# Fitting an antibody to a helix-turn-helix protein

How should a binder hold a surface where charged and greasy groups sit side by side? The target, an HTH cro/C1-type domain-containing protein from Azospirillum, presents a loop bearing arginine and glutamate next to a helix bearing histidine and leucine. Arginine itself poses the problem in miniature, with a positive tip on a hydrocarbon stem.

The target sequence: METPPKTDIAAALNRVLLTRKERLRSKNHWAGLAKIPTTTVLDAFKGSNSTIDTLTKLAEGAGMTLAELLAHGDPDWEVQVKIRNTFRSWTIEDVDGLIRLLERRSGPRDSDAS

The starting antibody Fv: VH: EVQLEQSGAELMKPGASVKISCKATGYTSPKYWIEWIKQRPGHSLEWIGEIYLKDGETYYNEKVKGKVTFTADASSNTAYMQLSSLTSEDSAVYYCARGDSELSYWGQGTTLTVSS VL: DIELTQSPATLSVTPGDSVSLSCRASQSIDDDLHWYQQKSHESPRLLIKYASELHSGIPSRFSGSGSGTDFTLSINSVETEDFGVYFCQQEDGNKLTFGGGTKLDIK

This is the structural model for those sequences.
Amino acid sequence: METPPKTDIAAALNRVLLTRKERLRSKNHWAGLAKIPTTTVLDAFKGSNSTIDTLTKLAEGAGMTLAELLAHGDPDWEVQVKIRNTFRSWTIEDVDGLIRLLERRSGPRDSDAS
Amino acid sequence: EVQLEQSGAELMKPGASVKISCKATGYTSPKYWIEWIKQRPGHSLEWIGEIYLKDGETYYNEKVKGKVTFTADASSNTAYMQLSSLTSEDSAVYYCARGDSELSYWGQGTTLTVSS
Amino acid sequence: DIELTQSPATLSVTPGDSVSLSCRASQSIDDDLHWYQQKSHESPRLLIKYASELHSGIPSRFSGSGSGTDFTLSINSVETEDFGVYFCQQEDGNKLTFGGGTKLDIK
């Protein structure tokens, strides 16, 4: 049985802090970069509800988008983060080009719903 | 081991501008903050601000807004601090430093003397 | 803004004496306090991090204690190389704040 993965905000924050430790020296430093109170950040790390505005400020302080921050909270976060980083500069034309290449190798044109 | 090497002493006239450099060696990644700290003779250390070397993002002490501009060259691991409209109050030793919450690495300091 | 107040301003001692230097924060900062030594004409050097954690390579005669608002740097049996100025520092967001310093002089 497969259940939908849930985004874990506290886990996301811990993983971002760990993987960005050269940018985010501490929870306190991150709060300063995000221009929010340190207590707000500490509460977020404890699993308190955070507003979208707070999470957006934290993401900006970490040098990433909110979507990228939230990806760190998924069970498969390492893969998700790697995919986002790998394709950050790609255009839709680049993606379409790759998909067309893969479709030529796999046979009939209608077999790929991408 | 990381080392921070600063540019040499400067003697400047009031109203001029000066640019002080801080080059990191022994480390190849530009993914770190450089802190800039001022120390006037007989005074304590005063935080000026910080710059993230990779992308040049800056934060300044409110007290120095308009006086100081940070820039960075990530390819050479060098941070710069420019001081404008110099006055005698700008005469000090300026340090660059790097670390986490605490500052583990310090440059040797750059002495700026502003004299008419 | 958080202020750090160091005392005494100057402390004159003979090598072999044991000393304590004080740093007081204007509001609680838990253990987010660091200590530095600055010898004449030199850059500051990190001694103690997070109030009590000895930095790598620092002699064990240095120790730190305290939390909240009152912090102490202790030097057990001062050596001639220990004379200089000692600063405390904390991080308030991304802003760094330093104390006024305590000068440790030879008597």

Every structure and change in binding described here is computed, and none is measured. Antibody residues are marked heavy or light and numbered sequentially along each chain, while unmarked residues belong to the target. Each mutant is made from, and compared with, the baseline, the best design so far.

## CDR-H3 and CDR-L3

What does heavy Asp100→Thr do in CDR-H3? Computed binding stays about level, and the baseline stands. The aspartate has a backbone hydrogen bond with Arg25, whereas threonine only grazes that residue, and heavy Trp33 now rests against it. Neither the charge nor that bond appears essential.

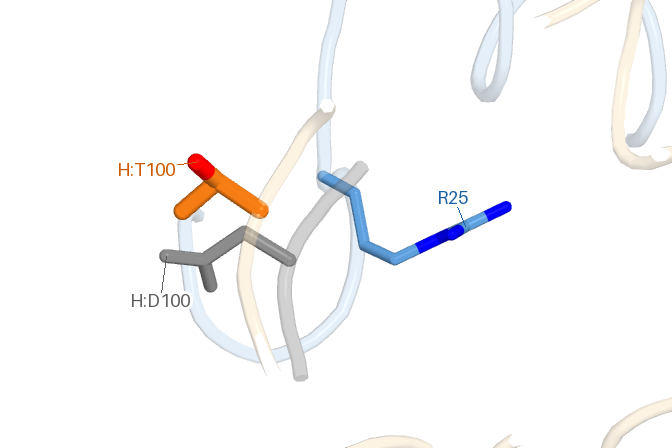
Heavy Asp100→Thr beside Arg25, with the old side chain gray, the new one orange and the target's residues blue. The close-ups each come from a single predicted structure, whose polar contacts are dashed; the text goes by what most predictions agree on, which may be fewer bonds.

And if the charge is reversed, with heavy Asp100→Arg? This mutant also ranks about the same and is set aside. Arginine lies against Lys21 and Arg25 and hydrogen-bonds to their backbones, while light Glu91 settles against Asn28. The added contacts bring no predicted gain, perhaps because restraining a flexible cation among positive neighbours has a cost.

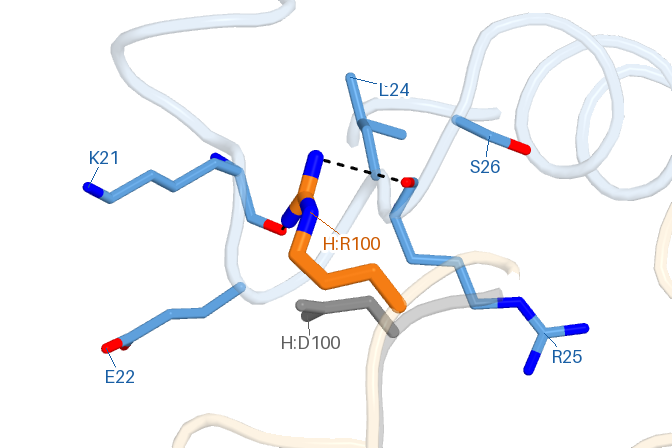
Heavy Asp100→Arg with the target's Lys21, Glu22, Leu24, Arg25 and Ser26.

What follows from light Gly93→Ser in CDR-L3? It is predicted to be harmless, but is not kept. A backbone hydrogen bond with Asn28 gives way to one with Thr38. Light Asp92 also bonds to Thr38, and light Glu91 leans on Asn28, so the loop seems to trade one arrangement for another of similar worth.

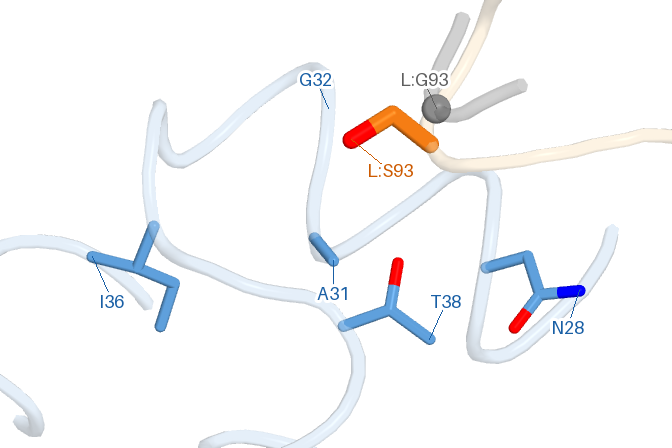
Light Gly93→Ser near the target's Asn28, Gly32 and Thr38.

How about light Asp92→Gly, next door? Computed binding goes down, and the aspartate stays. It only brushes Asn28, which hardly explains the loss, and the mutant cannot be placed reliably on the target. One possibility is that glycine loosens a loop whose other residues need to be held in position.

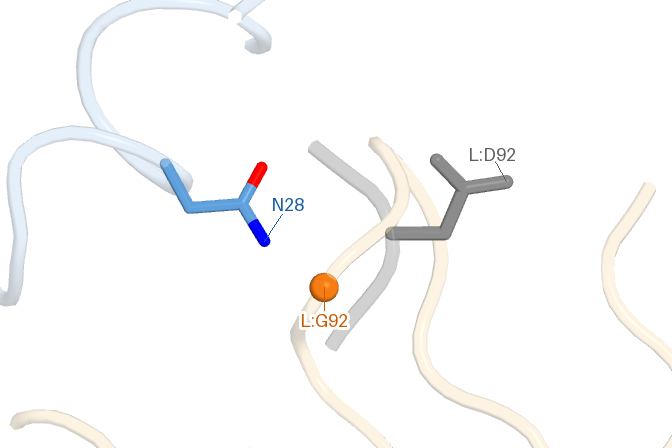
Light Asp92→Gly near the target's Asn28, with the mutant laid onto the baseline's pose.

Back in CDR-H3, where does heavy Asp100→Asn rank? It comes out roughly even, leaving the baseline unchanged. The amide keeps the backbone hydrogen bond with Arg25, and light Glu91 again nestles against Asn28. Since asparagine is close to aspartate in shape but neutral, this is cleaner evidence that the charge here matters little.

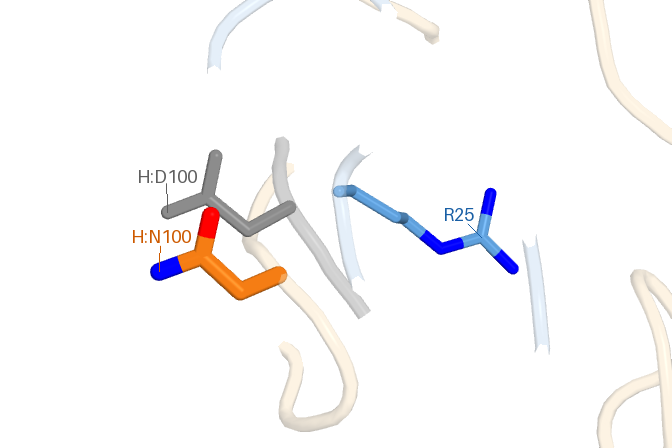
Heavy Asp100→Asn beside the target's Arg25.

## The surface facing Arg25 and His29

What happens with light Glu91→Ile in CDR-L3? The mutant ranks far lower and is discarded. The glutamate forms a salt bridge with Arg25, a hydrogen bond with Ser26 and a backbone hydrogen bond with Asn28, and it lies against His29. No dependable structure emerges for the mutant, but a hydrocarbon side chain can supply neither charge nor hydrogen bonds, which probably leaves this polar patch unsatisfied.

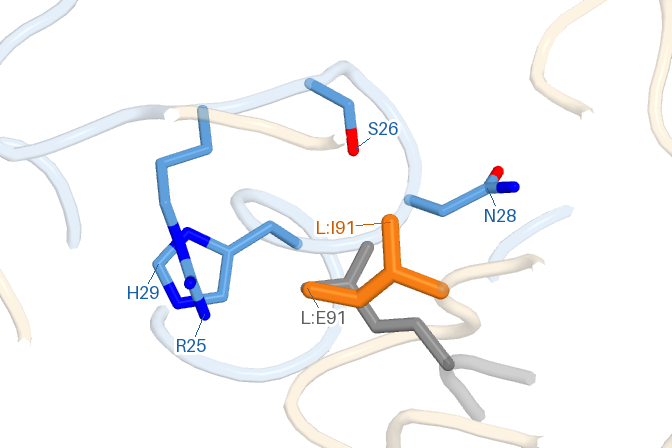
Light Glu91→Ile with the target's Arg25, Ser26, Asn28 and His29.

How does heavy Trp33→Gln fare in CDR-H1? Computed binding goes down sharply, so tryptophan remains. Its broad ring system spans Arg23, His29 and Leu33, and it hydrogen-bonds to the Arg23 backbone. The mutant's placement is uncertain. Glutamine can also donate a hydrogen bond, so the likelier deficit is the rigid, flat surface.

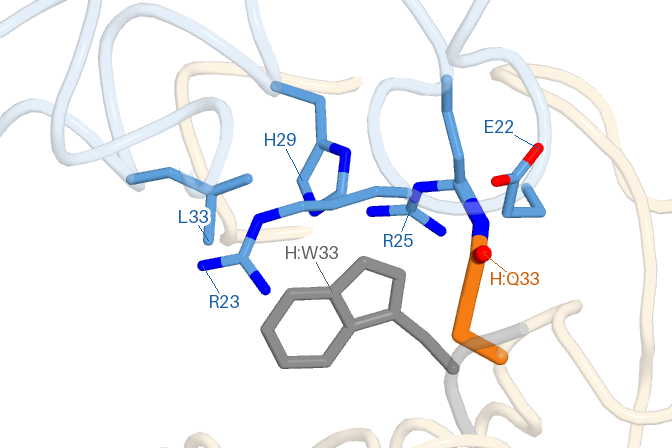
Heavy Trp33→Gln among the target's Arg23, Arg25, His29 and Leu33.

What of heavy Glu50→Lys in CDR-H2? It is predicted to be very harmful and is dropped. The glutamate pairs with the charge of Arg25 and hydrogen-bonds to His29. With lysine there is no trustworthy model of the complex, but a cation in this spot would presumably repel the arginine that the acid attracts.

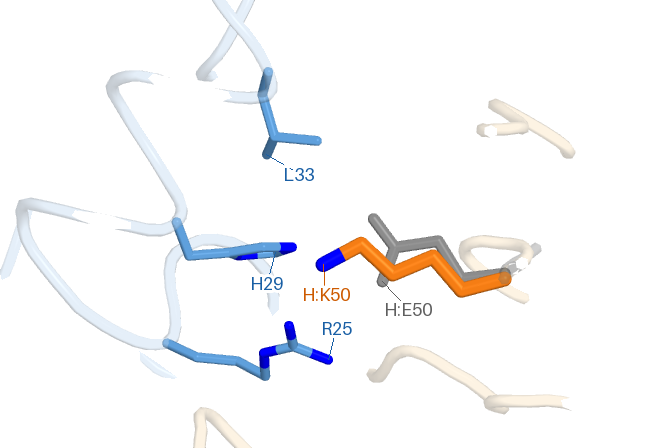
Heavy Glu50→Lys laid onto the baseline's pose, with the target's Arg25, His29 and Leu33.

And a small side chain in CDR-H1, heavy Trp33→Ser? This mutant is predicted to bind far worse, and the baseline holds. Its position on the target is unresolved, though serine is clearly too short to span Arg23, His29 and Leu33. Together with the glutamine result, this suggests that polarity cannot stand in for a large aromatic ring.

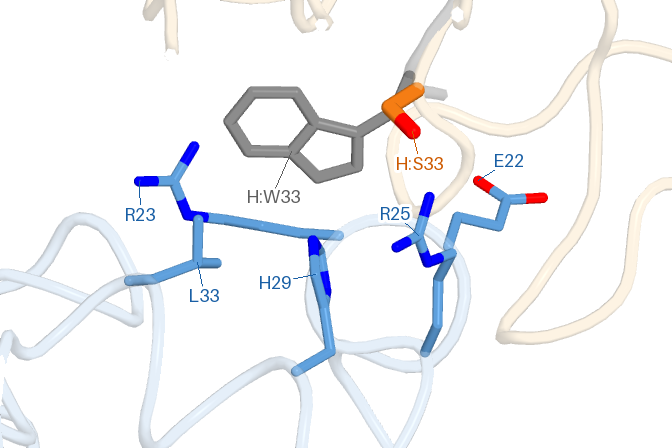
Heavy Trp33→Ser laid onto the baseline's pose, with the target's Arg23, His29 and Leu33.

## Along the loop from Glu22 to Arg25

What comes of heavy Tyr52→Phe in CDR-H2? Computed binding goes up, and this mutant becomes the baseline. Tyrosine rests on Arg23, while phenylalanine lies against both Glu22 and Arg23, and light Glu91 gains contact with Asn28. The replacement removes only a hydroxyl, which may let the ring sit more comfortably on the hydrocarbon stems of these charged residues.

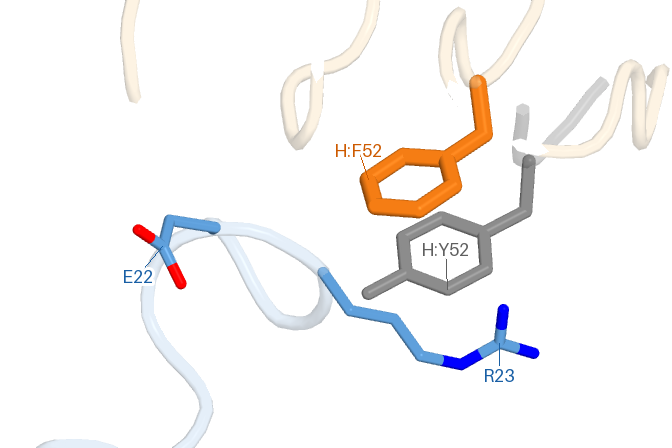
Heavy Tyr52→Phe beside the target's Glu22 and Arg23.

On that background, what does heavy Asp100→Ser do? The ranking hardly moves, and aspartate is retained. Serine preserves the backbone hydrogen bond with Arg25. With threonine, arginine, asparagine and serine all tolerated, this CDR-H3 position appears to ask little of its side chain.

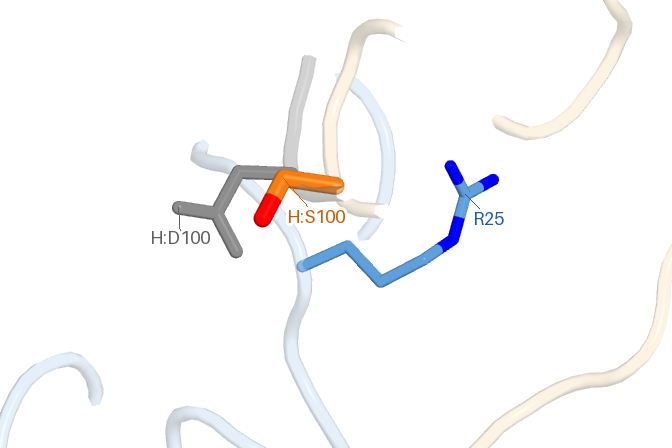
Heavy Asp100→Ser beside the target's Arg25.

How does light Leu96→Asp in CDR-L3 compare? It is predicted to be helpful and is carried forward. Leucine scarcely reaches Arg25, but aspartate makes a salt bridge with it. Nearby, heavy Glu35 presses against Arg25, heavy Gly99 gains a backbone hydrogen bond with it, and heavy Glu50 closes on His29. An acid probably suits the surroundings of the arginine's charged tip better than a hydrocarbon does.

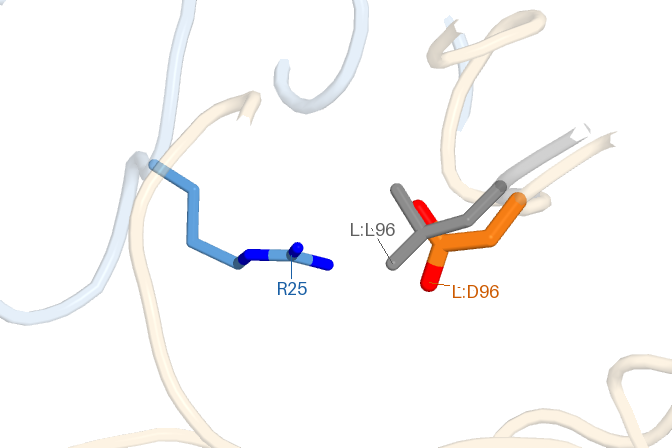
Light Leu96→Asp beside the target's Arg25.

What about heavy Tyr32→His in CDR-H1? Computed binding is essentially unchanged, and the replacement is not adopted. Either ring makes only glancing contact with Glu22, so the position is probably too peripheral for their differences to count.

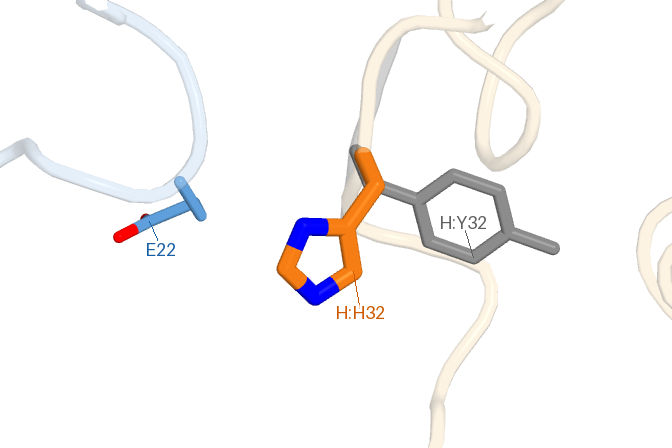
Heavy Tyr32→His beside the target's Glu22.

## Arg23 and the neighbouring helices

Where does heavy Glu57→Phe, in CDR-H2, leave the design? It ranks far higher and becomes the baseline. The glutamate's salt bridge with Arg23 is replaced by a ring lying against Arg23 and reaching the helical residue Gly61. Contacts are also gained between heavy Phe52 and Glu22, heavy Tyr59 and Lys35, and heavy Asp100 and Arg25. Meanwhile Arg25 loses its packing with heavy Trp33 and heavy Glu35, and its salt bridge to the latter.

An exposed salt bridge often earns little, because water already serves both partners well. A ring can cover the arginine and the backbone that glycine leaves open, which plausibly explains the gain, although the wider rearrangement may contribute.

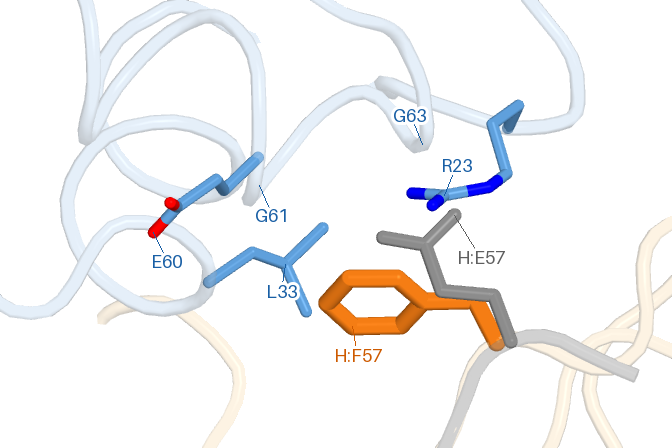
Heavy Glu57→Phe with the target's Arg23, Leu33, Glu60, Gly61 and Gly63, the old binder laid onto the new pose.

What is the effect of light Asn94→Thr in CDR-L3? The mutant is predicted to bind worse, so asparagine stays. In the baseline it sits against Gly32 and Leu33, and threonine keeps both while adding His29. Heavy Glu35 and heavy Glu50 gain salt bridges with Arg25, heavy Trp33 bonds to the Glu22 backbone, and heavy Asp100 loses its packing against Arg25. These contacts do not explain the decline, and a busier interface need not rank higher.

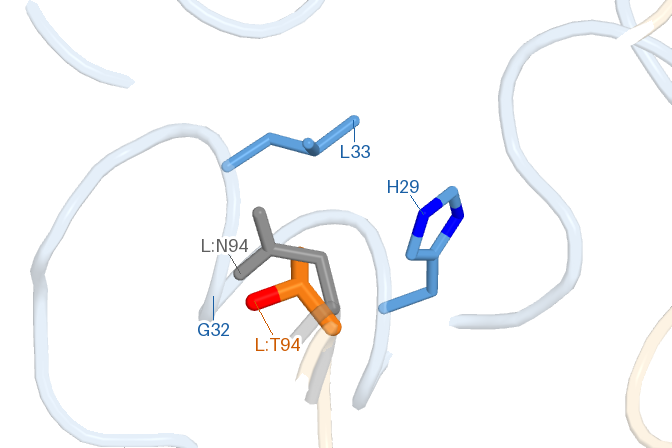
Light Asn94→Thr with the target's His29, Gly32 and Leu33.

And heavy Phe52→Arg in CDR-H2? Computed binding goes down steeply, and phenylalanine is kept. The ring lies across Glu22 and Arg23, whereas the mutant has no reliably predicted position. Arginine could in principle pair with Glu22, but it removes the aromatic surface shared by tyrosine and phenylalanine and brings positive charge near Arg23. Either could account for the loss.

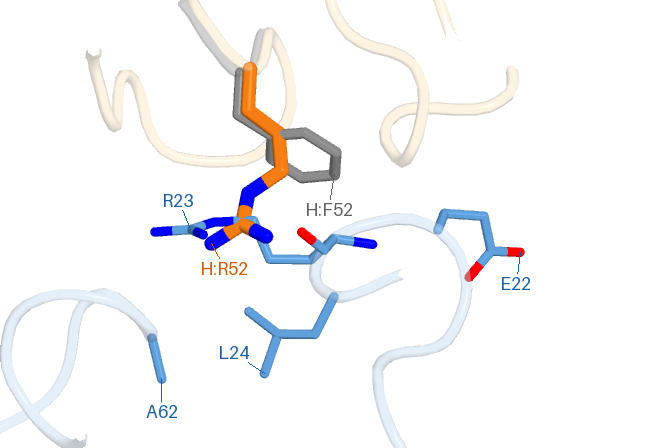
Heavy Phe52→Arg laid onto the baseline's pose, with the target's Glu22, Arg23, Leu24 and Ala62.

## The whole interface

The best design carries heavy Tyr52→Phe + heavy Glu57→Phe + light Leu96→Asp. It is predicted to bind far better than the starting antibody, with a confidently modelled interface.

Its sequence: VH: EVQLEQSGAELMKPGASVKISCKATGYTSPKYWIEWIKQRPGHSLEWIGEIFLKDGFTYYNEKVKGKVTFTADASSNTAYMQLSSLTSEDSAVYYCARGDSELSYWGQGTTLTVSS VL: DIELTQSPATLSVTPGDSVSLSCRASQSIDDDLHWYQQKSHESPRLLIKYASELHSGIPSRFSGSGSGTDFTLSINSVETEDFGVYFCQQEDGNKDTFGGGTKLDIK

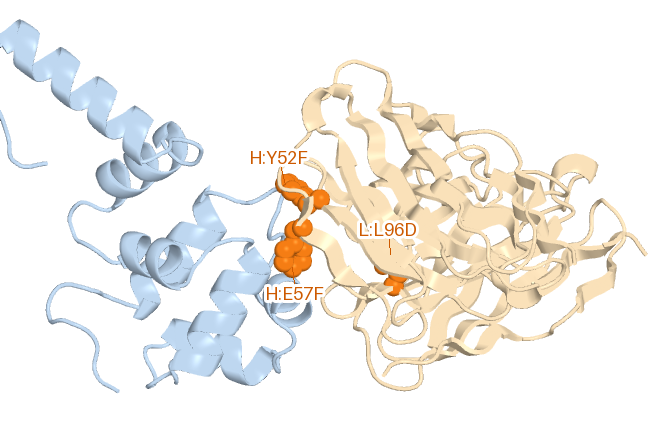
The final complex, with the target pale blue, the binder pale orange and the side chains that differ from the start as orange spheres.

What, then, does this target want? The predictions favor different partners for Arg23 and Arg25. Around Arg23 they favor aromatic surface: tryptophan at heavy 33 and phenylalanine at heavy 52 and 57, with heavy Asp55 supplying a salt bridge in the final model. Heavy Lys31 against Glu22, heavy Tyr59 against Leu33 and Lys35, and light Asn94 against Gly32 and Leu33 extend that footprint.

Around Arg25 they favor acids. Light Glu91 keeps its salt bridge in the final model. Glutamate at heavy 50 and aspartate at light 96 outrank the alternatives tried, though their bridges are not seen in that model, so their exact roles are less certain.

Heavy 100 tolerates varied side chains, and heavy 32 and light 93 accept the modest replacements tried. The predictions argue against shrinking heavy Trp33, putting a cation at heavy 50 or 52, making light 91 hydrophobic, and using glycine at light 92 or threonine at light 94.